# A minibinder against an energy-coupling factor ATP-binding protein

The binder covered a patch of loops, helices and strands on the energy-coupling factor transport system ATP-binding protein of Hydrogenoanaerobacterium. This surface mixed aromatic and aliphatic side chains with polar and charged groups. All structures and binding outcomes described here were computed, and none was measured.

Target sequence: MDLLTAVEVTQLCLSYGERDVFSDISFRVNFGDIIGISGKSGCGKSSLLHCLCGIIPRFIPANIKGTVKIMGCDLAQMSLAEISTKIGLVGQNPETQVFMPTVEDEIAFGLENMCIAPVEIEQRIDWALDCVGMNGHRKTKPALLSGGQKQLIALACALSMDASIFLFDEPLAFVDEEGRKKLLPIIKNLAQDGKVVIMVDHMSENLQICNSIIGLENGTAKEHFNDTYTARY

Starting binder sequence: SDEVEALRKGVEKYIKMLEEKIKQGKASPIEKRIYETLKKLYKNPESIKSSISLIFKLFIAVEFQSELENAIKSL

Predicted structure:
Amino acid sequence: MDLLTAVEVTQLCLSYGERDVFSDISFRVNFGDIIGISGKSGCGKSSLLHCLCGIIPRFIPANIKGTVKIMGCDLAQMSLAEISTKIGLVGQNPETQVFMPTVEDEIAFGLENMCIAPVEIEQRIDWALDCVGMNGHRKTKPALLSGGQKQLIALACALSMDASIFLFDEPLAFVDEEGRKKLLPIIKNLAQDGKVVIMVDHMSENLQICNSIIGLENGTAKEHFNDTYTARY
Amino acid sequence: SDEVEALRKGVEKYIKMLEEKIKQGKASPIEKRIYETLKKLYKNPESIKSSISLIFKLFIAVEFQSELENAIKSL
């Protein structure tokens, strides 16, 4: 009955002491959806994403009410291993998302932490790089990559961990037009392959690939169909 | 913002924990790299705000190392 629902948010409230960020946020995201989150700067868009991956409240203490269910499981009860293998977060700044000496080391980082066998790590690196079209860069130093290529490597890391839910926090903010042209189709293909994409952005043109938009205003949310969605006609 | 300040305090906590492991000679090469990365991020408040996804990945890695160490000791 809920086999298509990947993310279910029920009456989510976030505050820090007396300061409310948002209240009574409820929505569902199905597998294959690309959902945009829009709203004014500082309205809690990124904070909402951070609640969806558990960084709030696990690593960023806050007052939180309501529930977030990930693939039927209460996020508050999930282990770090379960979170790491279901949810990927890609941040906005390419320069601050990579820290290992080579692309293959960057992808291996999470897999080694999970104690995955070396033979399987090699197979996952190859597969993840193929998914993002970066096979030729396995030995490349990340500092030599473009901003768009660094974002693709961040995405490959999440793919290698078997993530099914991809959270993008303004993924194009520091990416040039060439990188944008490469990144957006790959993000769209995630949903076409049955994954979930939830993307925060303030530029309406970057949200054109989303099938629905959640507008976050005055601490509340309203979902509507994205009228700019291009159908085959 | 409150989120950034809370995250900054978390980064400081993990820096201190890793520094102690390094002083004791117990830190792995990966933990030493995490330590150096967190120190660089901590020095620049703008970096913490823009690096939340990296910080999250690093915190998870440190917690996994602690869980592994505890499991080994229980054998």

Three helices of the 75-residue binder met the target. Helix 1 lay against target Y16 and I60, helix 2 against target F99, M100 and F109, and helix 3 ran from target T96 past F59 to C115. Each design was made from, and compared with, the best one so far, called the parent.

## The loops around target F99 and F59

The first design combined R33W and T37I in helix 2 with S51A in helix 3, and predicted affinity decreased. Binder W33 still touched target F99 but lacked the arginine's hydrogen bond to its backbone, while A51 lost the serine's bond to target T96. Binder I37 only grazed the target. The missing hydrogen bonds may explain the decline.

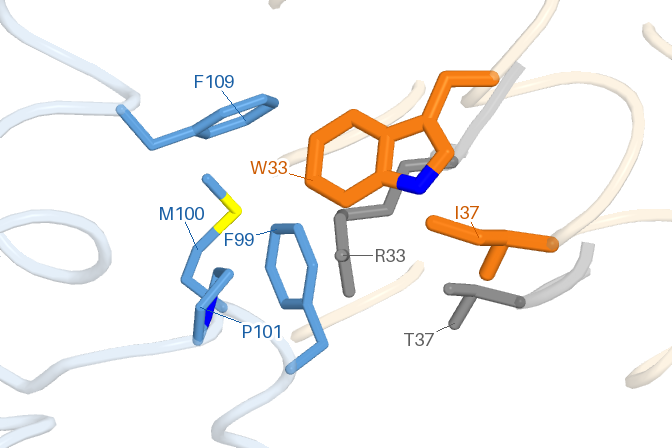
R33W and T37I beside target F99, M100, P101 and F109, with old side chains in gray, new ones in orange and target residues in blue. Dashes in these pictures mark polar contacts in a single prediction; a bond that most other predictions lack is treated as absent in the text.

With E3I in helix 1 and L54D and F56E in helix 3, the modelled interaction became much weaker, and the binder could not be placed reliably. In the parent, E3 hydrogen-bonded to target S47 and H50, L54 rested on target F99, and F56 lay against target C53, I55 and F59. Carboxylates probably suited those nonpolar surroundings poorly.

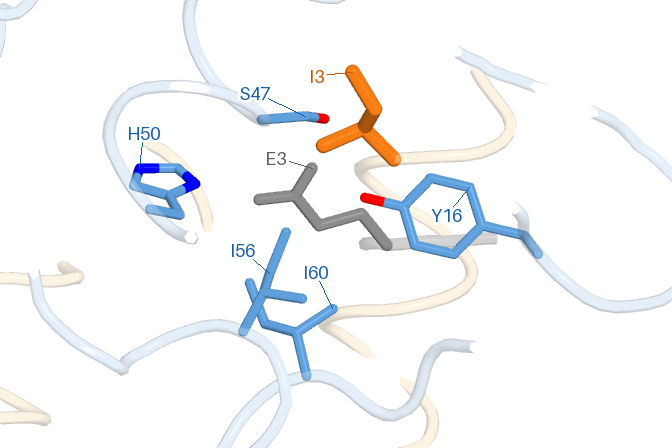
E3I with target Y16, S47, H50, I56 and I60.

R33L, I52Y and F56M together were expected to hurt binding severely. Binder Y52, in helix 3, added contacts with target I55 and I60, but M56 kept only target I55, and L33 lost the backbone hydrogen bond. A flexible methionine may have been a poor substitute for a broad ring.

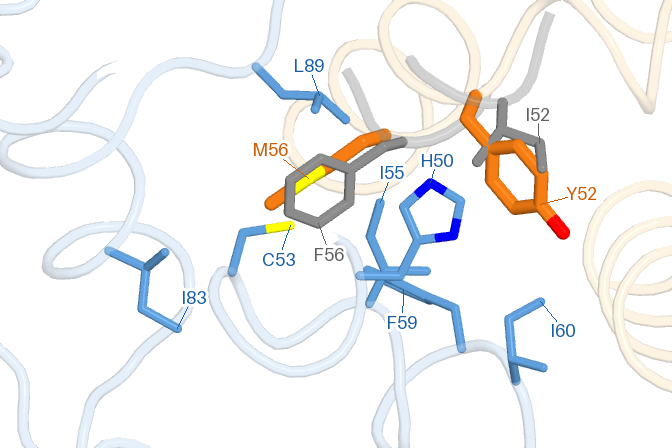
F56M and I52Y among target H50, C53, I55, F59 and I60.

Predicted affinity fell with T37W, Q65R and L68V. Binder W37 settled against target F99, and R65, late in helix 3, hydrogen-bonded to target N113. However, V68 no longer reached target C115, and binder R33 lost its packing against target F99, perhaps displaced by the tryptophan.

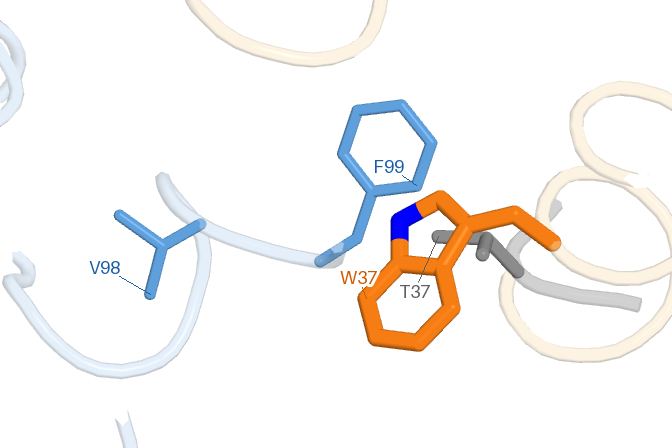
T37W beside target V98 and F99.

## Along helix 3

Combining R33F, S50H and E63F weakened the modelled interaction greatly. The parent's S50 made a backbone hydrogen bond to target T96, and its E63 lay on target L80. Phenylalanine could not have replaced binder R33 as a hydrogen-bond donor, but without a dependable model of the complex the cause remained open.

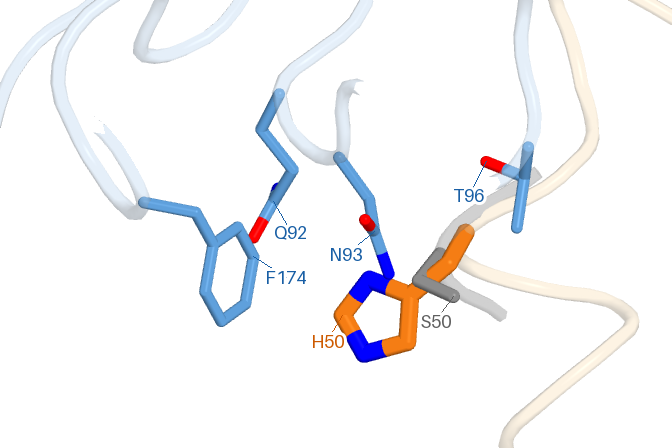
S50H near target Q92, N93, T96 and F174.

E3A, F56E and F64Y brought a large decrease in predicted affinity. Binder A3 lacked the hydrogen bonds to target S47 and H50, and neighbouring D2 lost its salt bridge to target R19. Binder E56 gave up target C53, and Y64 gave up target L80 and S84, so several regions may have contributed.

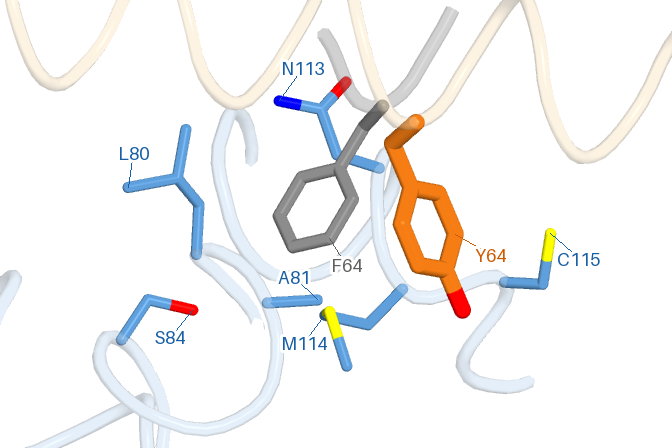
F64Y among target L80, A81, S84, N113, M114 and C115.

The design carrying I30V, K57R and L68W left predicted affinity about the same and was not kept. Binder R57 retained the salt bridge to target E106 and added hydrogen bonds to the backbone of target Q97 and E106. Meanwhile V30, in helix 2, lost target M100, and W68 lost target C115.

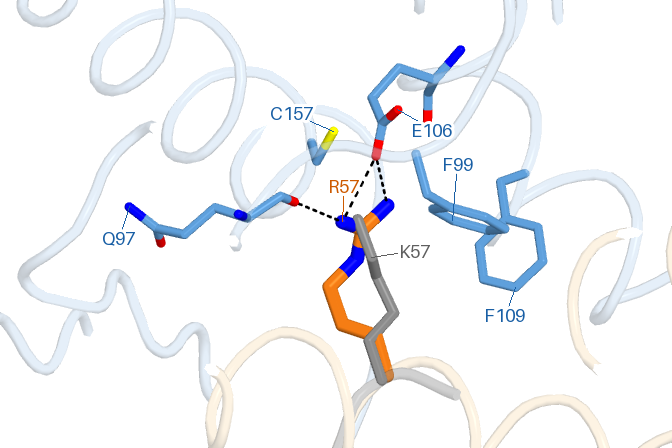
K57R with target Q97, F99, E106, F109 and C157.

The changes L7V, S53D and F64Y were expected to hurt. Binder V7, in helix 1, kept its contact with target I60, while Y64 lost target S84. Binder D53 exchanged a hydrogen bond to target Q97 for one to the backbone of target Q92, but also came near target D169, where like charges may have repelled.

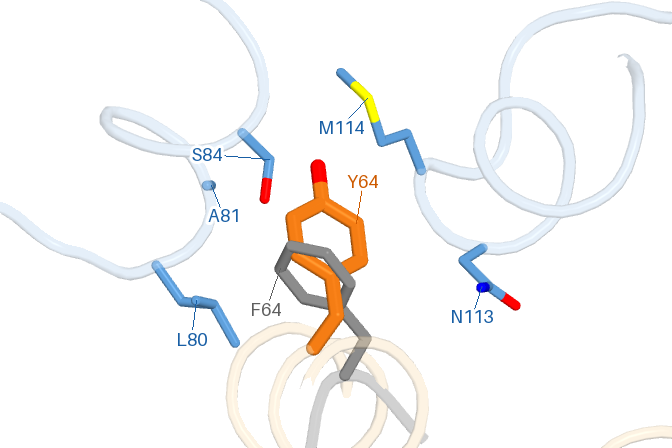
F64Y beside target L80, A81, S84, N113 and M114.

On its own, E63L weakened the modelled interaction. The leucine kept target L80 and added target F59, while binder F64 lost target A81. This exchange did not clearly explain the result.

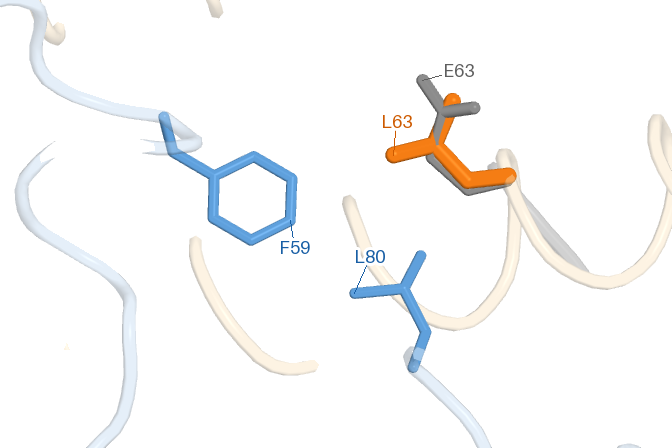
E63L with target F59 and L80.

## Helix 1 beside target F59

G10E increased predicted affinity, and this design became the parent. The glycine had made no lasting contact, and the glutamate only brushed target F59 and P61, so contacts explained little. Because glutamate favors a helical backbone more than glycine does, it may have steadied helix 1.

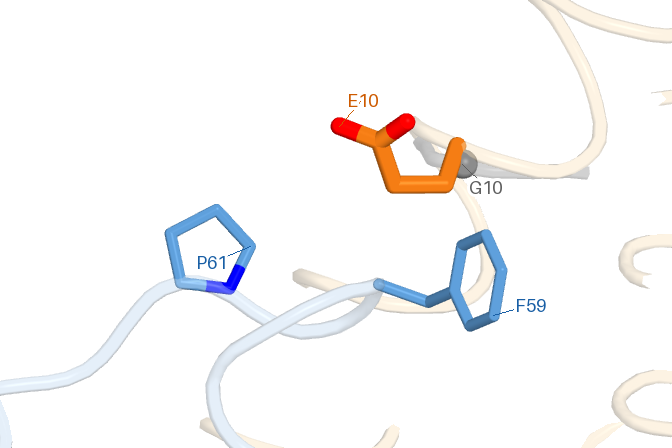
G10E near target F59 and P61.

## The central face of helix 3

With S50E, S53A and F59L, the modelled interaction grew stronger, and all three were carried forward. Each position kept its partner: E50 the backbone hydrogen bond to target T96, A53 its contact with target L89, and L59 its contact with target F59. Binder E10 and Y14 now also lay against target F59. The smaller leucine may have made room for helix 1, although no change was tested separately.

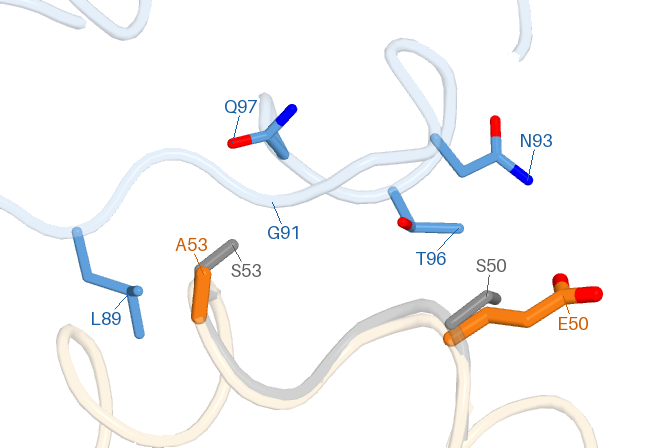
S53A and S50E with target L89, G91, N93, T96 and Q97.

K57R alone made no appreciable difference to predicted affinity, and the parent stood. Arginine again added hydrogen bonds to the backbone of target Q97 and E106, while keeping the salt bridge and the contact with target F109. The positive charge shared by both side chains may have mattered more than the extra bonds.

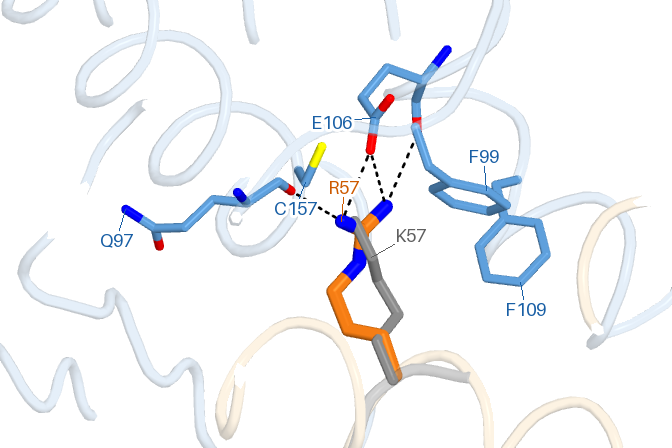
K57R among target Q97, F99, E106, F109 and C157.

F56I, L58V and L59K lowered predicted affinity sharply. Binder I56 lost target C53, and the shorter V58 reached neither target F99 nor F109. Binder K59 still touched target F59, but binder E10 and Y14 no longer did. Nonpolar packing seemed to have thinned on both sides of helix 3.

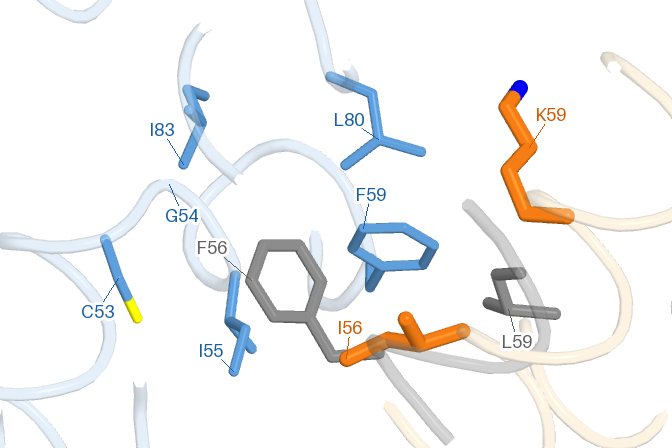
F56I and L59K with target C53, G54, I55, F59, L80 and I83.

Together, S51G, K57R and F64L were expected to help, and they entered the parent. Binder G51, like the serine, only skimmed target T96, R57 formed its hydrogen bonds to the target backbone, and L64 kept only target A81. Elsewhere, binder F56 gained target G54 and I83, and E50 gained target N93. Since K57R alone had been neutral, the gain probably required at least one of the other changes, perhaps through a reseating of the helix.

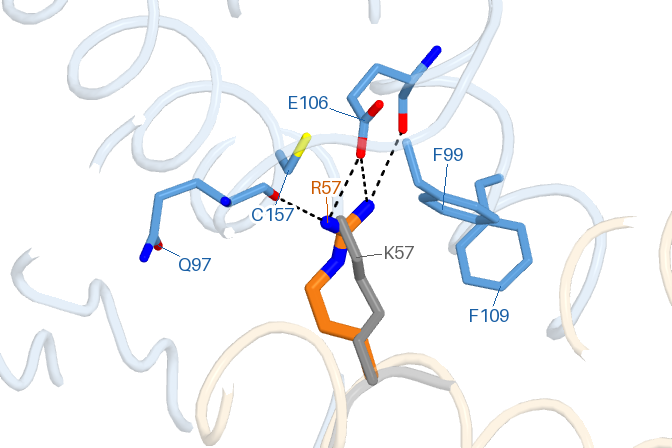
K57R beside target Q97, F99, E106, F109 and C157.

The modelled interaction weakened with T37L, L54E and L58H. Binder L37 stayed on target F99, but E54 and H58 both left it, and R33 lost its hydrogen bond and packing there. Binder E54 also sat near target E106, suggesting that repulsion added to the loss of nonpolar cover.

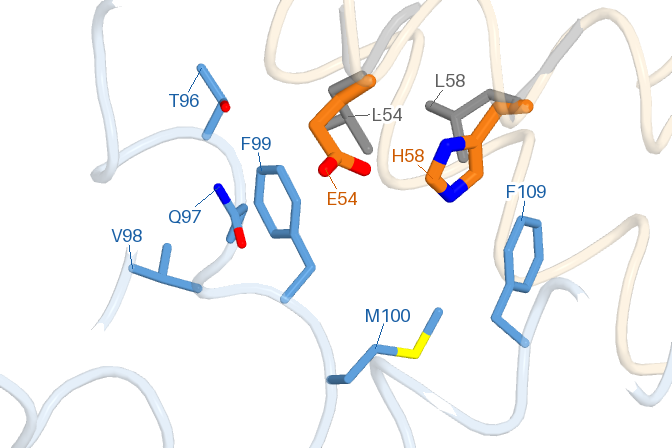
L54E and L58H with target T96, Q97, F99 and F109.

The single change L59D decreased predicted affinity. Aspartate still touched target F59, but binder F56 lost target G54 and I83. A short, charged side chain was probably a poorer partner than leucine for the target's aromatic ring.

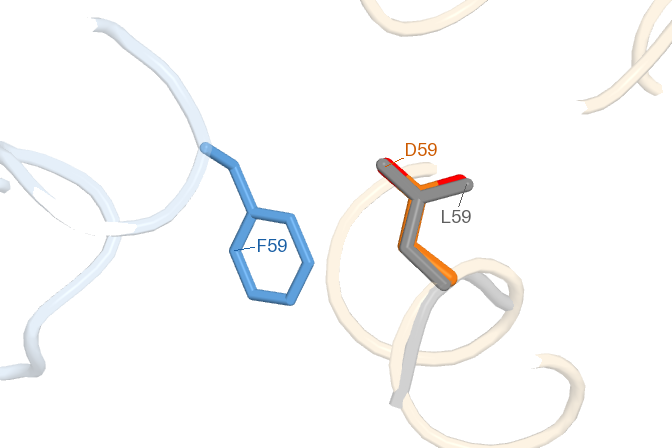
L59D beside target F59.

## The interface as a whole

The best design carried G10E, S50E, S51G, S53A, K57R, F59L and F64L, and its predicted affinity was far higher than that of the starting binder.

Final binder sequence: SDEVEALRKEVEKYIKMLEEKIKQGKASPIEKRIYETLKKLYKNPESIKEGIALIFRLLIAVELQSELENAIKSL

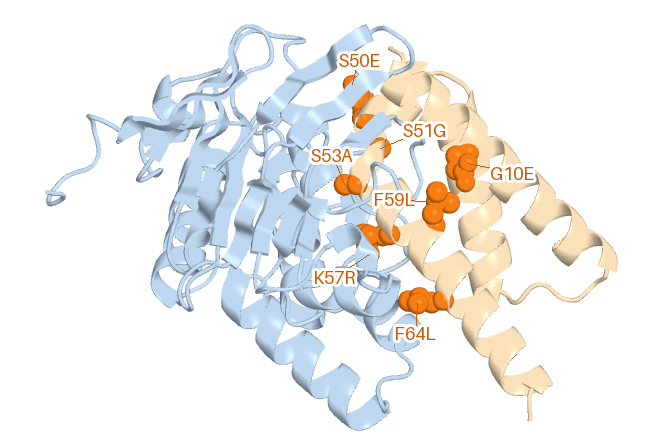
The whole final complex, with the target in pale blue, the binder in pale orange and side chains that differ from the start as orange spheres.

The predictions favored a nonpolar face on helix 3: an aromatic F56 against target C53, I55 and F59, leucines at binder positions 54 and 58 over target F99, and another at 59 against target F59. Polar anchors surrounded it, with binder E3 bonded to target S47 and H50, R33 to the backbone of target F99, and a positive side chain at 57 paired with target E106. Support for most of these came from combined changes, whereas single changes favored glutamate over glycine at binder position 10, glutamate over leucine at 63, and leucine over aspartate at 59.

Designs fared worse in the predictions when they placed acids at binder positions 53, 54, 56 or 59, removed the ring at 56, or replaced E3 or R33 with nonpolar residues. An added contact or hydrogen bond was not enough by itself to raise predicted affinity.